Designing a minibinder for UbiE

The target is the ubiquinone/menaquinone biosynthesis C-methyltransferase UbiE from Pseudomonadota.

Target sequence: MTKPPSLDGAYDLKTPQDSIDLYAEWANTYDTDFADDHGYVLHAHVARAYVNAGGYQPVLDMGAGTGLCGQALRDRGLDALDATDISADMLKVAETKGLYQTLFVGDIIAGLDVADGAYAGAVSSGTFTHGHVGPEALDELLRVVRSGGVICISINTEHFAAHGFEAKLAALDPMCREISKVEVPIYEGGSGDHSNDTAFVTLIRKA

Starting binder sequence: METLTEEIEMGDVTLIVTATEDGVRIEMPLKDADEVEIIIPFLSSKGYVDASIRIEDDRIIAEFRRRR

Here is the predicted structure of the unmutated complex.
Amino acid sequence: MTKPPSLDGAYDLKTPQDSIDLYAEWANTYDTDFADDHGYVLHAHVARAYVNAGGYQPVLDMGAGTGLCGQALRDRGLDALDATDISADMLKVAETKGLYQTLFVGDIIAGLDVADGAYAGAVSSGTFTHGHVGPEALDELLRVVRSGGVICISINTEHFAAHGFEAKLAALDPMCREISKVEVPIYEGGSGDHSNDTAFVTLIRKA
Amino acid sequence: METLTEEIEMGDVTLIVTATEDGVRIEMPLKDADEVEIIIPFLSSKGYVDASIRIEDDRIIAEFRRRR
């Protein structure tokens, strides 16, 4: 407990006690002044980029979780929001916040029960990451968003590198007016190597 | 198979963390559920996958499997 967790040491987590120790050390590095915010900023980056790109509503929040990105969109003046997530229980949490017009369980990989072009745009924060959603999901996001619409998603940078996202974005380019990305930190003011993990906030304008 | 359970403080939130060779289970009060959003990317970076989230009474429980 006297050393901060080492991200180099994550490779050597072999016993349950190793996992407990690493997590406990990581949790102890959080500044108590950020108890309600804990330094997590990715949803704010996504919501800001969406609005700054001229994204409008209705908006689908894909992988909405507890609703952090939806709240950030509402704070920026958008209130025609729908939420989807594979976890019904996460959506129950999001529902208590009163952020969304409709919340529905959906698996983006299996396909959403949503008409082509139903949304003016889409956002997703924290869903394109290790062990979750891969680049194939971009097809469904493009399907549900109108021509001219904006899609703004975060993609963990290691996940991006490992799972063929660059090739997928290149393949999507003919169907888009713009594809761009900006690397952002996931956690504000963190310490240790993985507390500085980053994601690409990826902007897609559907042709 | 070894199972270890510890209470771990993360800011103002008390987590109950149960670890085995196969994965980790994290529980906290439902009022603190936003913390699951913080925990998921951390554990994903450590090779934990297949997050399963459920609510039981006034608690939220996240279970992760270790990538093989």

All structures and binding effects described here are computed predictions, not measurements.

Round 1. Problem: Binder helix residue Ile38 packs against target Trp26, Tyr30, His38 and Tyr40, and its backbone hydrogen-bonds to target Tyr187. What does Ile38→Asn do? Solution: Predicted binding is essentially unchanged, so the starting sequence remains the working design. Asn38 keeps the Tyr40 contact and backbone bond, and hydrogen-bonds to Tyr30, which may offset the lost packing.

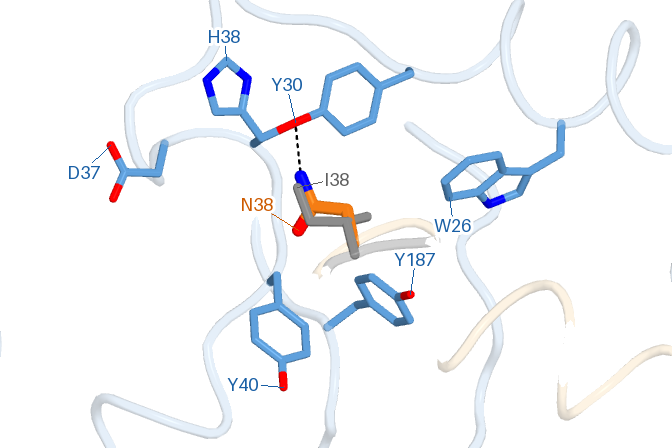
Ile38→Asn near target Trp26, Tyr30, His38, Tyr40 and Tyr187, with the old side chain gray, the new one orange and target residues blue. Throughout, dashed lines are the polar contacts of just the one model drawn; the text goes by what most predictions agree on, which may be fewer bonds.

Round 2. Problem: Phe42, in the binder's helix, rests against target Tyr23 and Trp26. How does Phe42→Asp fare? Solution: It ranks far worse and is dropped. No reliable binding pose emerges, probably because a small, charged carboxylate is a poor substitute for a ring against aromatic neighbors.

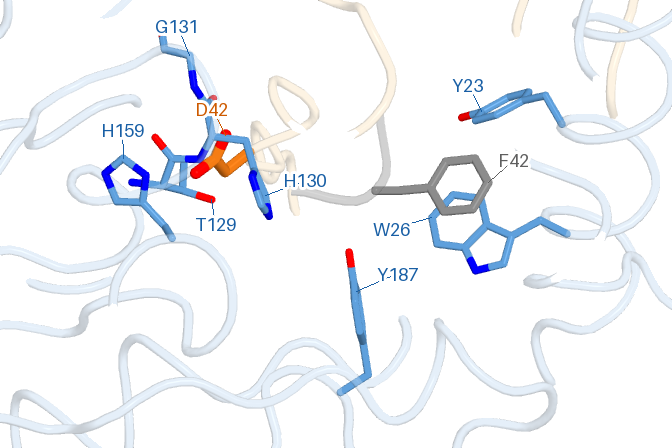
Phe42→Asp overlaid on the working design's pose, near target Tyr23, Trp26 and Tyr187.

Round 3. Problem: Binder helix residue Leu43 contacts target Tyr23, while binder strand residue Arg66 lies against target Leu13 and hydrogen-bonds to its backbone. What follows from Leu43→Thr with Arg66→Lys? Solution: Predicted binding is greatly reduced, and neither change is kept. The binder's placement becomes uncertain. Threonine offers less nonpolar surface and suits helices poorly, while lysine may not reproduce arginine's hydrogen bond; either could be responsible.

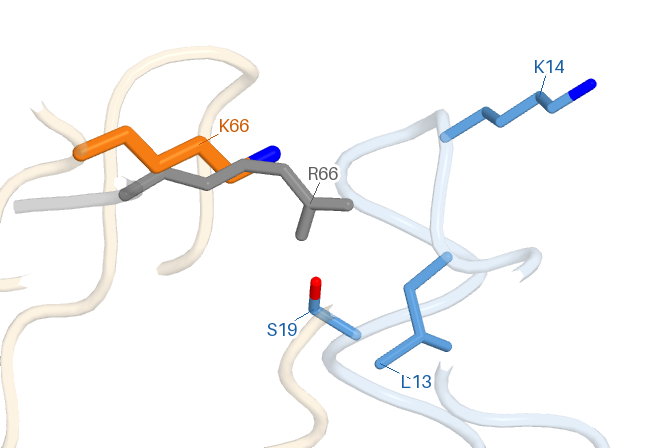
Arg66→Lys overlaid on the working design's pose, near target Leu13, Lys14 and Ser19.

Round 4. Problem: Ile40, in the binder's helix, only grazes target His132. What is the effect of Ile40→Leu? Solution: The ranking stays about level, and Ile40 remains. Leu40 has no persistent target contact, though binder Pro41 now meets target Ile186. Swapping similar side chains at the margin of the interface appears to matter little.

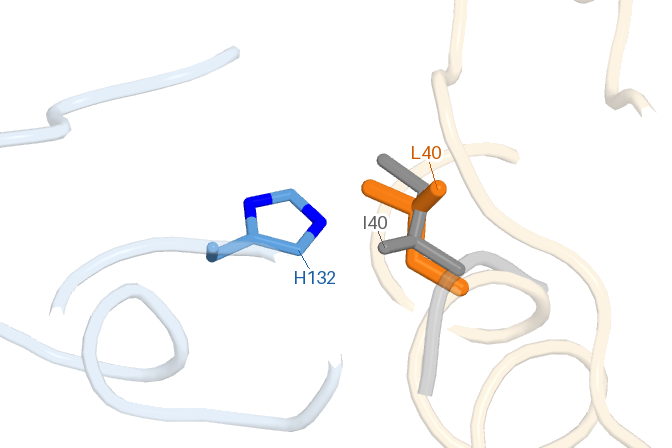
Ile40→Leu beside target His132.

Round 5. Problem: Binder helix residue Glu35 hydrogen-bonds to target His38. What does Glu35→Leu do? Solution: Predicted binding is improved, and this becomes the working design. Leu35 loses the hydrogen bond and makes no lasting target contact in this model, so the contacts do not explain the gain. Removing a negative charge near the interface may help.

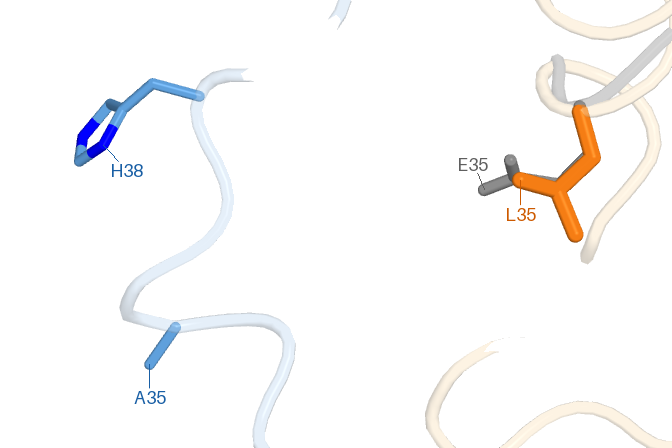
Glu35→Leu near target Ala35 and His38.

Round 6. Problem: In one binder strand, Asp50 has no consistent target contact and Ile53 packs against target Met90. How do Asp50→Asn and Ile53→Val fare together? Solution: The pair ranks better and joins Leu35 in the working design. Asn50 brushes target His132, and Val53 still reaches Met90. Binder Pro41 and Arg67 gain contacts with target Ile186 and His130 respectively, while binder Val36 leaves Met90. Charge removal or a subtly different fit could be the cause, and neither change can be credited alone.

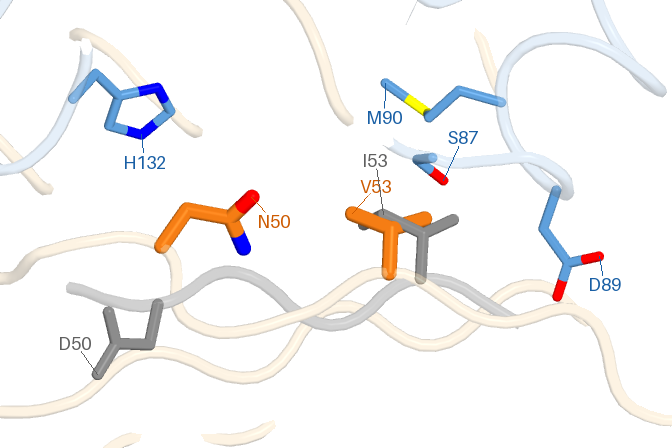
Ile53→Val and Asp50→Asn near target Ser87, Asp89, Met90 and His132.

Round 7. Problem: Binder strand residue Ile60 makes slight contact with target Val93. What comes of Ile60→Leu? Solution: Predicted binding holds steady, and the change is not adopted. Leu60 touches Val93 just as lightly, as might be expected of a side chain of equal size. Elsewhere, binder Val36 regains target Met90 and binder Phe42 loses target Tyr23.

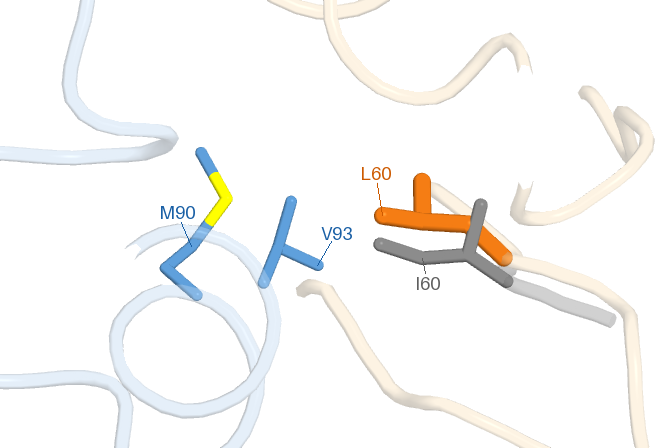
Ile60→Leu near target Met90 and Val93.

Round 8. Problem: Val49, on a binder strand, sits against target Gly131. What does Val49→Ala do? Solution: The variant ranks about the same, so Val49 stays. The smaller alanine only skims target His130 and Gly131, suggesting that close packing on this loop contributes little.

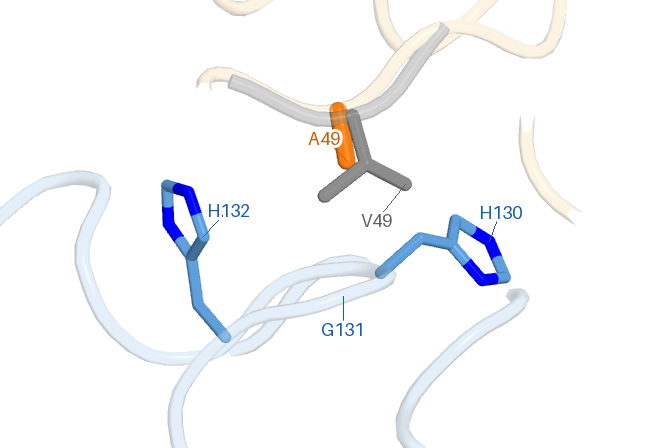
Val49→Ala near target His130, Gly131 and His132.

Round 9. Problem: Binder strand residue Met10 packs against target Trp26, Ala27 and Tyr30, and binder helix residue Ala33 against target Val93. What happens with Met10→Phe and Ala33→Ile? Solution: The pair is predicted to destabilize the complex severely and is discarded. The model gives no dependable pose. A rigid ring may not fit where flexible methionine does, or the larger, branched isoleucine may crowd Val93.

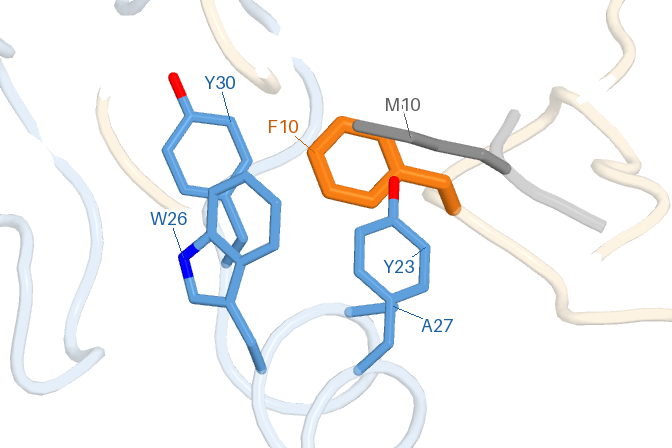
Met10→Phe near target Tyr23, Trp26, Ala27 and Tyr30.

Round 10. Problem: Binder Met10 still lies against target Trp26, Ala27 and Tyr30. Binder strand residue Ile55 packs on target Asp89 and Lys92, with a backbone hydrogen bond to Asp89. How do Met10→Tyr and Ile55→Phe fare? Solution: They rank far worse and are left out. Tyr10 keeps methionine's partners and adds target Thr32. Phe55 touches Asp89 and target Val93 but loses Lys92 and the backbone bond, and binder Phe42 loses target Tyr23. The missing bond could explain the drop. An aromatic residue at position 10 is also suspect after round 9, though neither round isolates it.

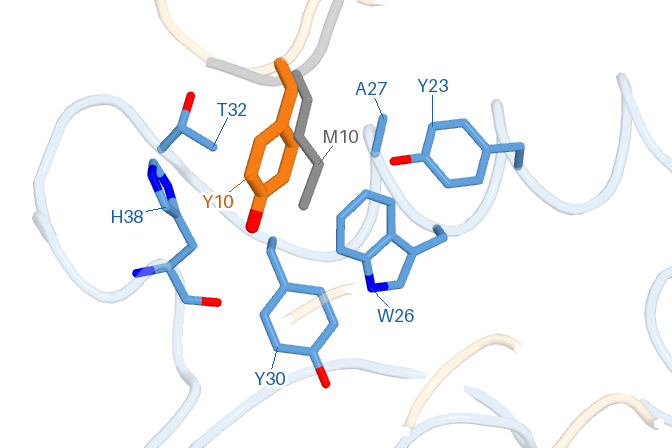
Met10→Tyr near target Trp26, Ala27, Tyr30 and Thr32.

Round 11. Problem: Binder helix residue Pro41 contacts target Tyr40, Ile186 and Tyr187, and binder loop residue Arg67 contacts target His130. What follows from Pro41→Ala with Arg67→Tyr? Solution: Predicted binding is about unchanged, and the working design stands. Ala41 retains only Tyr40, Tyr67 lies against target Gly131, and binder Ile38 and Phe42 lose their backbone bonds to Tyr187. Gains elsewhere may compensate: binder Val36 reaches target Met90, while binder Glu37 packs on target Gly65 and gains a hydrogen bond to target Thr66.

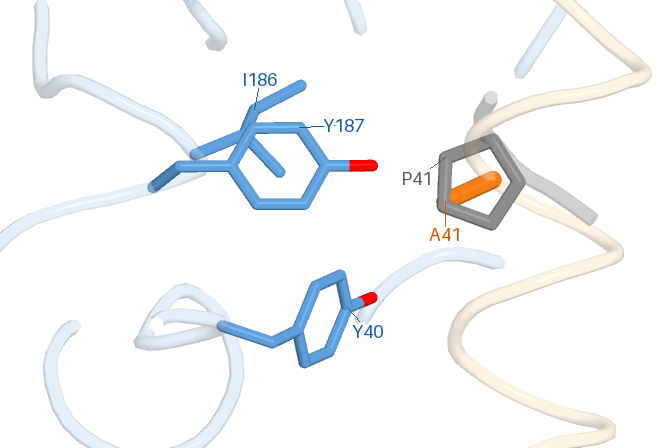
Pro41→Ala near target Tyr40, Ile186 and Tyr187.

Round 12. Problem: Binder Ile38 now packs against target Trp26, His38 and Tyr40 and keeps its backbone bond to target Tyr187, while binder Ile60 grazes target Val93. What do Ile38→Gln and Ile60→Trp do? Solution: Predicted binding is sharply reduced, so both isoleucines stay. Gln38 keeps Tyr40 and the backbone bond but trades Trp26 and His38 for target Phe34. Trp60 presses against target Asp89, Met90 and Val93. Since position 38 accepts polar asparagine, crowding by tryptophan is a plausible cause, although the longer glutamine could also be at fault.

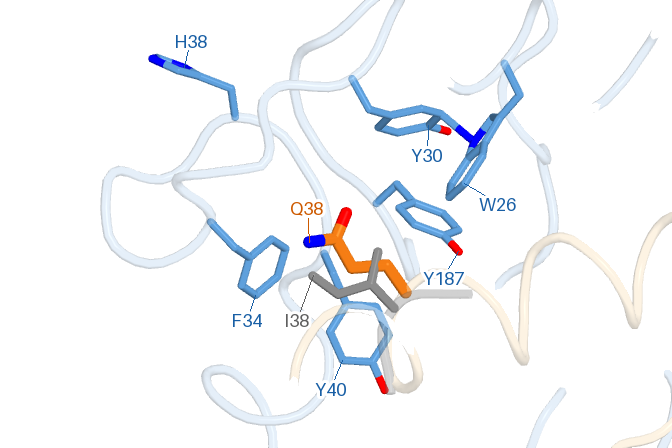
Ile38→Gln near target Trp26, Phe34, His38, Tyr40 and Tyr187.

Round 13. Problem: Arg54, on a binder strand, lightly touches target Asp89. How does Arg54→Glu fare? Solution: It ranks no differently to speak of and is not carried forward. Glu54 has the same marginal contact, probably too slight for the reversed charge to matter.

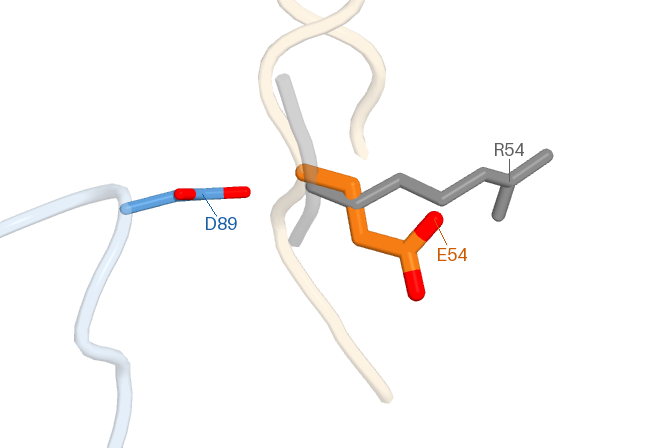
Arg54→Glu beside target Asp89.

Round 14. Problem: Binder helix residue Glu37 packs on target Thr66 and Leu68 and hydrogen-bonds to the Thr66 backbone. What is the effect of Glu37→Ile? Solution: The change is predicted to stabilize the complex and enters the working design. Ile37 gives up the hydrogen bond but keeps both packing partners and adds target Tyr40 and Met90. Binder Met10 also gains target Phe34, while binder Phe42 loses target Tyr23. The largely nonpolar site around position 37 probably suits isoleucine better than a carboxylate, which is costly to strip of water.

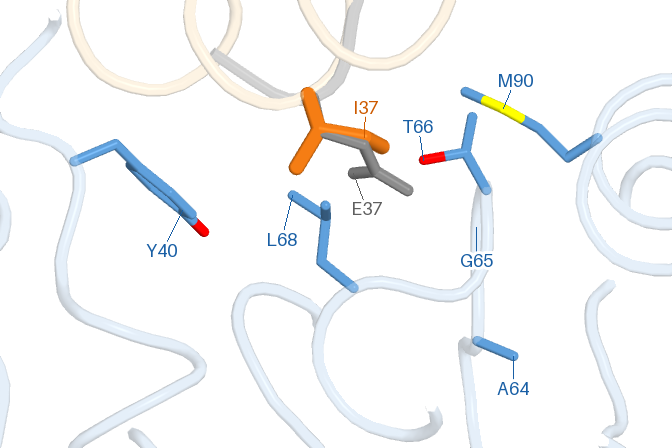
Glu37→Ile near target Tyr40, Thr66, Leu68 and Met90.

Round 15. Problem: Binder strand residue Leu15 packs against target Tyr23. What does Leu15→Asp do? Solution: Predicted binding is reduced, and Leu15 is retained. Asp15 makes no stable target contact, and the binder shifts. Its Leu4 moves from target Pro16 and Gln17 to Tyr23, its Val13 meets target Ile20 and Tyr23, and its Glu6 leaves Ile20. Nonpolar packing at position 15 likely helps hold the sheet in place against this target helix.

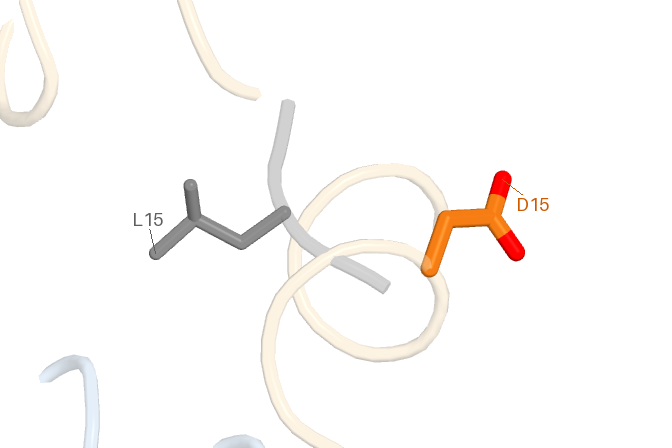
Leu15→Asp, with the earlier binder overlaid on the variant's pose.

Round 16. Problem: Leu4, in the binder's first strand, contacts target Pro16 and Gln17. What comes of Leu4→Asn? Solution: The ranking hardly moves, and the change is set aside. Asn4 hydrogen-bonds to Gln17 and packs on target Ile20, so at this edge a polar contact can apparently stand in for a nonpolar one.

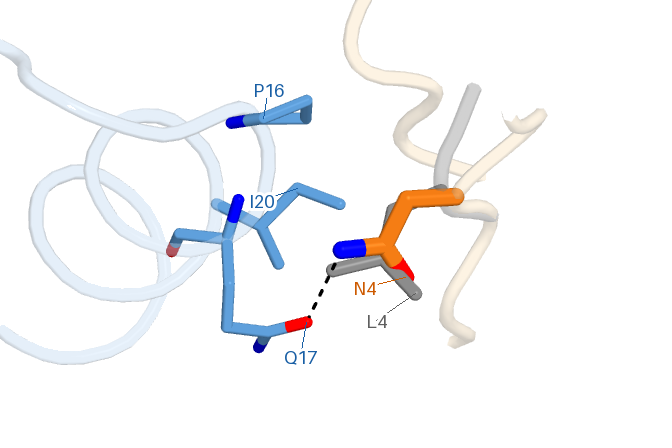
Leu4→Asn near target Pro16, Gln17 and Ile20.

Round 17. Problem: Binder loop residue Asp12 just brushes target Thr32. How does Asp12→Glu fare? Solution: Predicted binding is effectively unchanged, and Asp12 stays. Glu12 has the same charge and the same faint contact, so its extra length seems to add nothing.

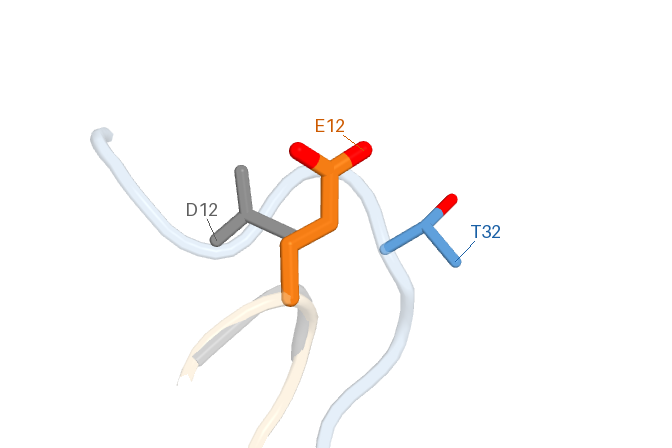
Asp12→Glu beside target Thr32.

The best design overall is the working design from round 14, carrying Glu35→Leu, Glu37→Ile, Asp50→Asn and Ile53→Val. It ranks far better than the start, and its interface is predicted with confidence.

Final binder sequence: METLTEEIEMGDVTLIVTATEDGVRIEMPLKDADLVIIIIPFLSSKGYVNASVRIEDDRIIAEFRRRR

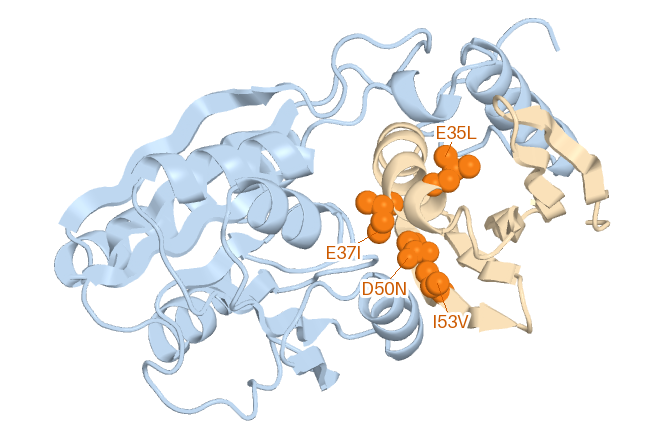
The final complex, with the target pale blue, the binder pale orange and side chains that differ from the start as orange spheres.

The predictions favor a binder that covers target Ile20, Tyr23 and Trp26 with nonpolar side chains. Binder Ile8, Met10, Leu15, Val17 and Ile26 do this from the sheet, and Ile39, Phe42 and Leu43 from the helix. The clearest evidence is for an aromatic residue at 42 and an aliphatic one at 15, where aspartate reduces predicted binding.

They also favor nonpolar residues over glutamate at binder positions 35 and 37, even at the cost of hydrogen bonds. Ile37 fits among target Tyr40, Thr66, Leu68 and Met90, and Leu35 reaches target Phe34 in the final model. Asn50 and Val53 are favored as a pair. Polar contacts that persist include binder Asp34 with target Thr66 and Lys97, binder Tyr48 with target Ser19, the binder Ile55 backbone with target Asp89, and the binder Ile38 and Phe42 backbones with target Tyr187.

Binder positions 4, 12, 40, 49 and 54 tolerate the changes tried, as do 38 with asparagine and 60 with leucine. The predictions argue against negative charge facing Tyr23 and Trp26. With less certainty, since these changes come only in pairs, they also argue against bulkier residues at 10, 33, 55 and 60, glutamine at 38, and replacing Leu43 and Arg66.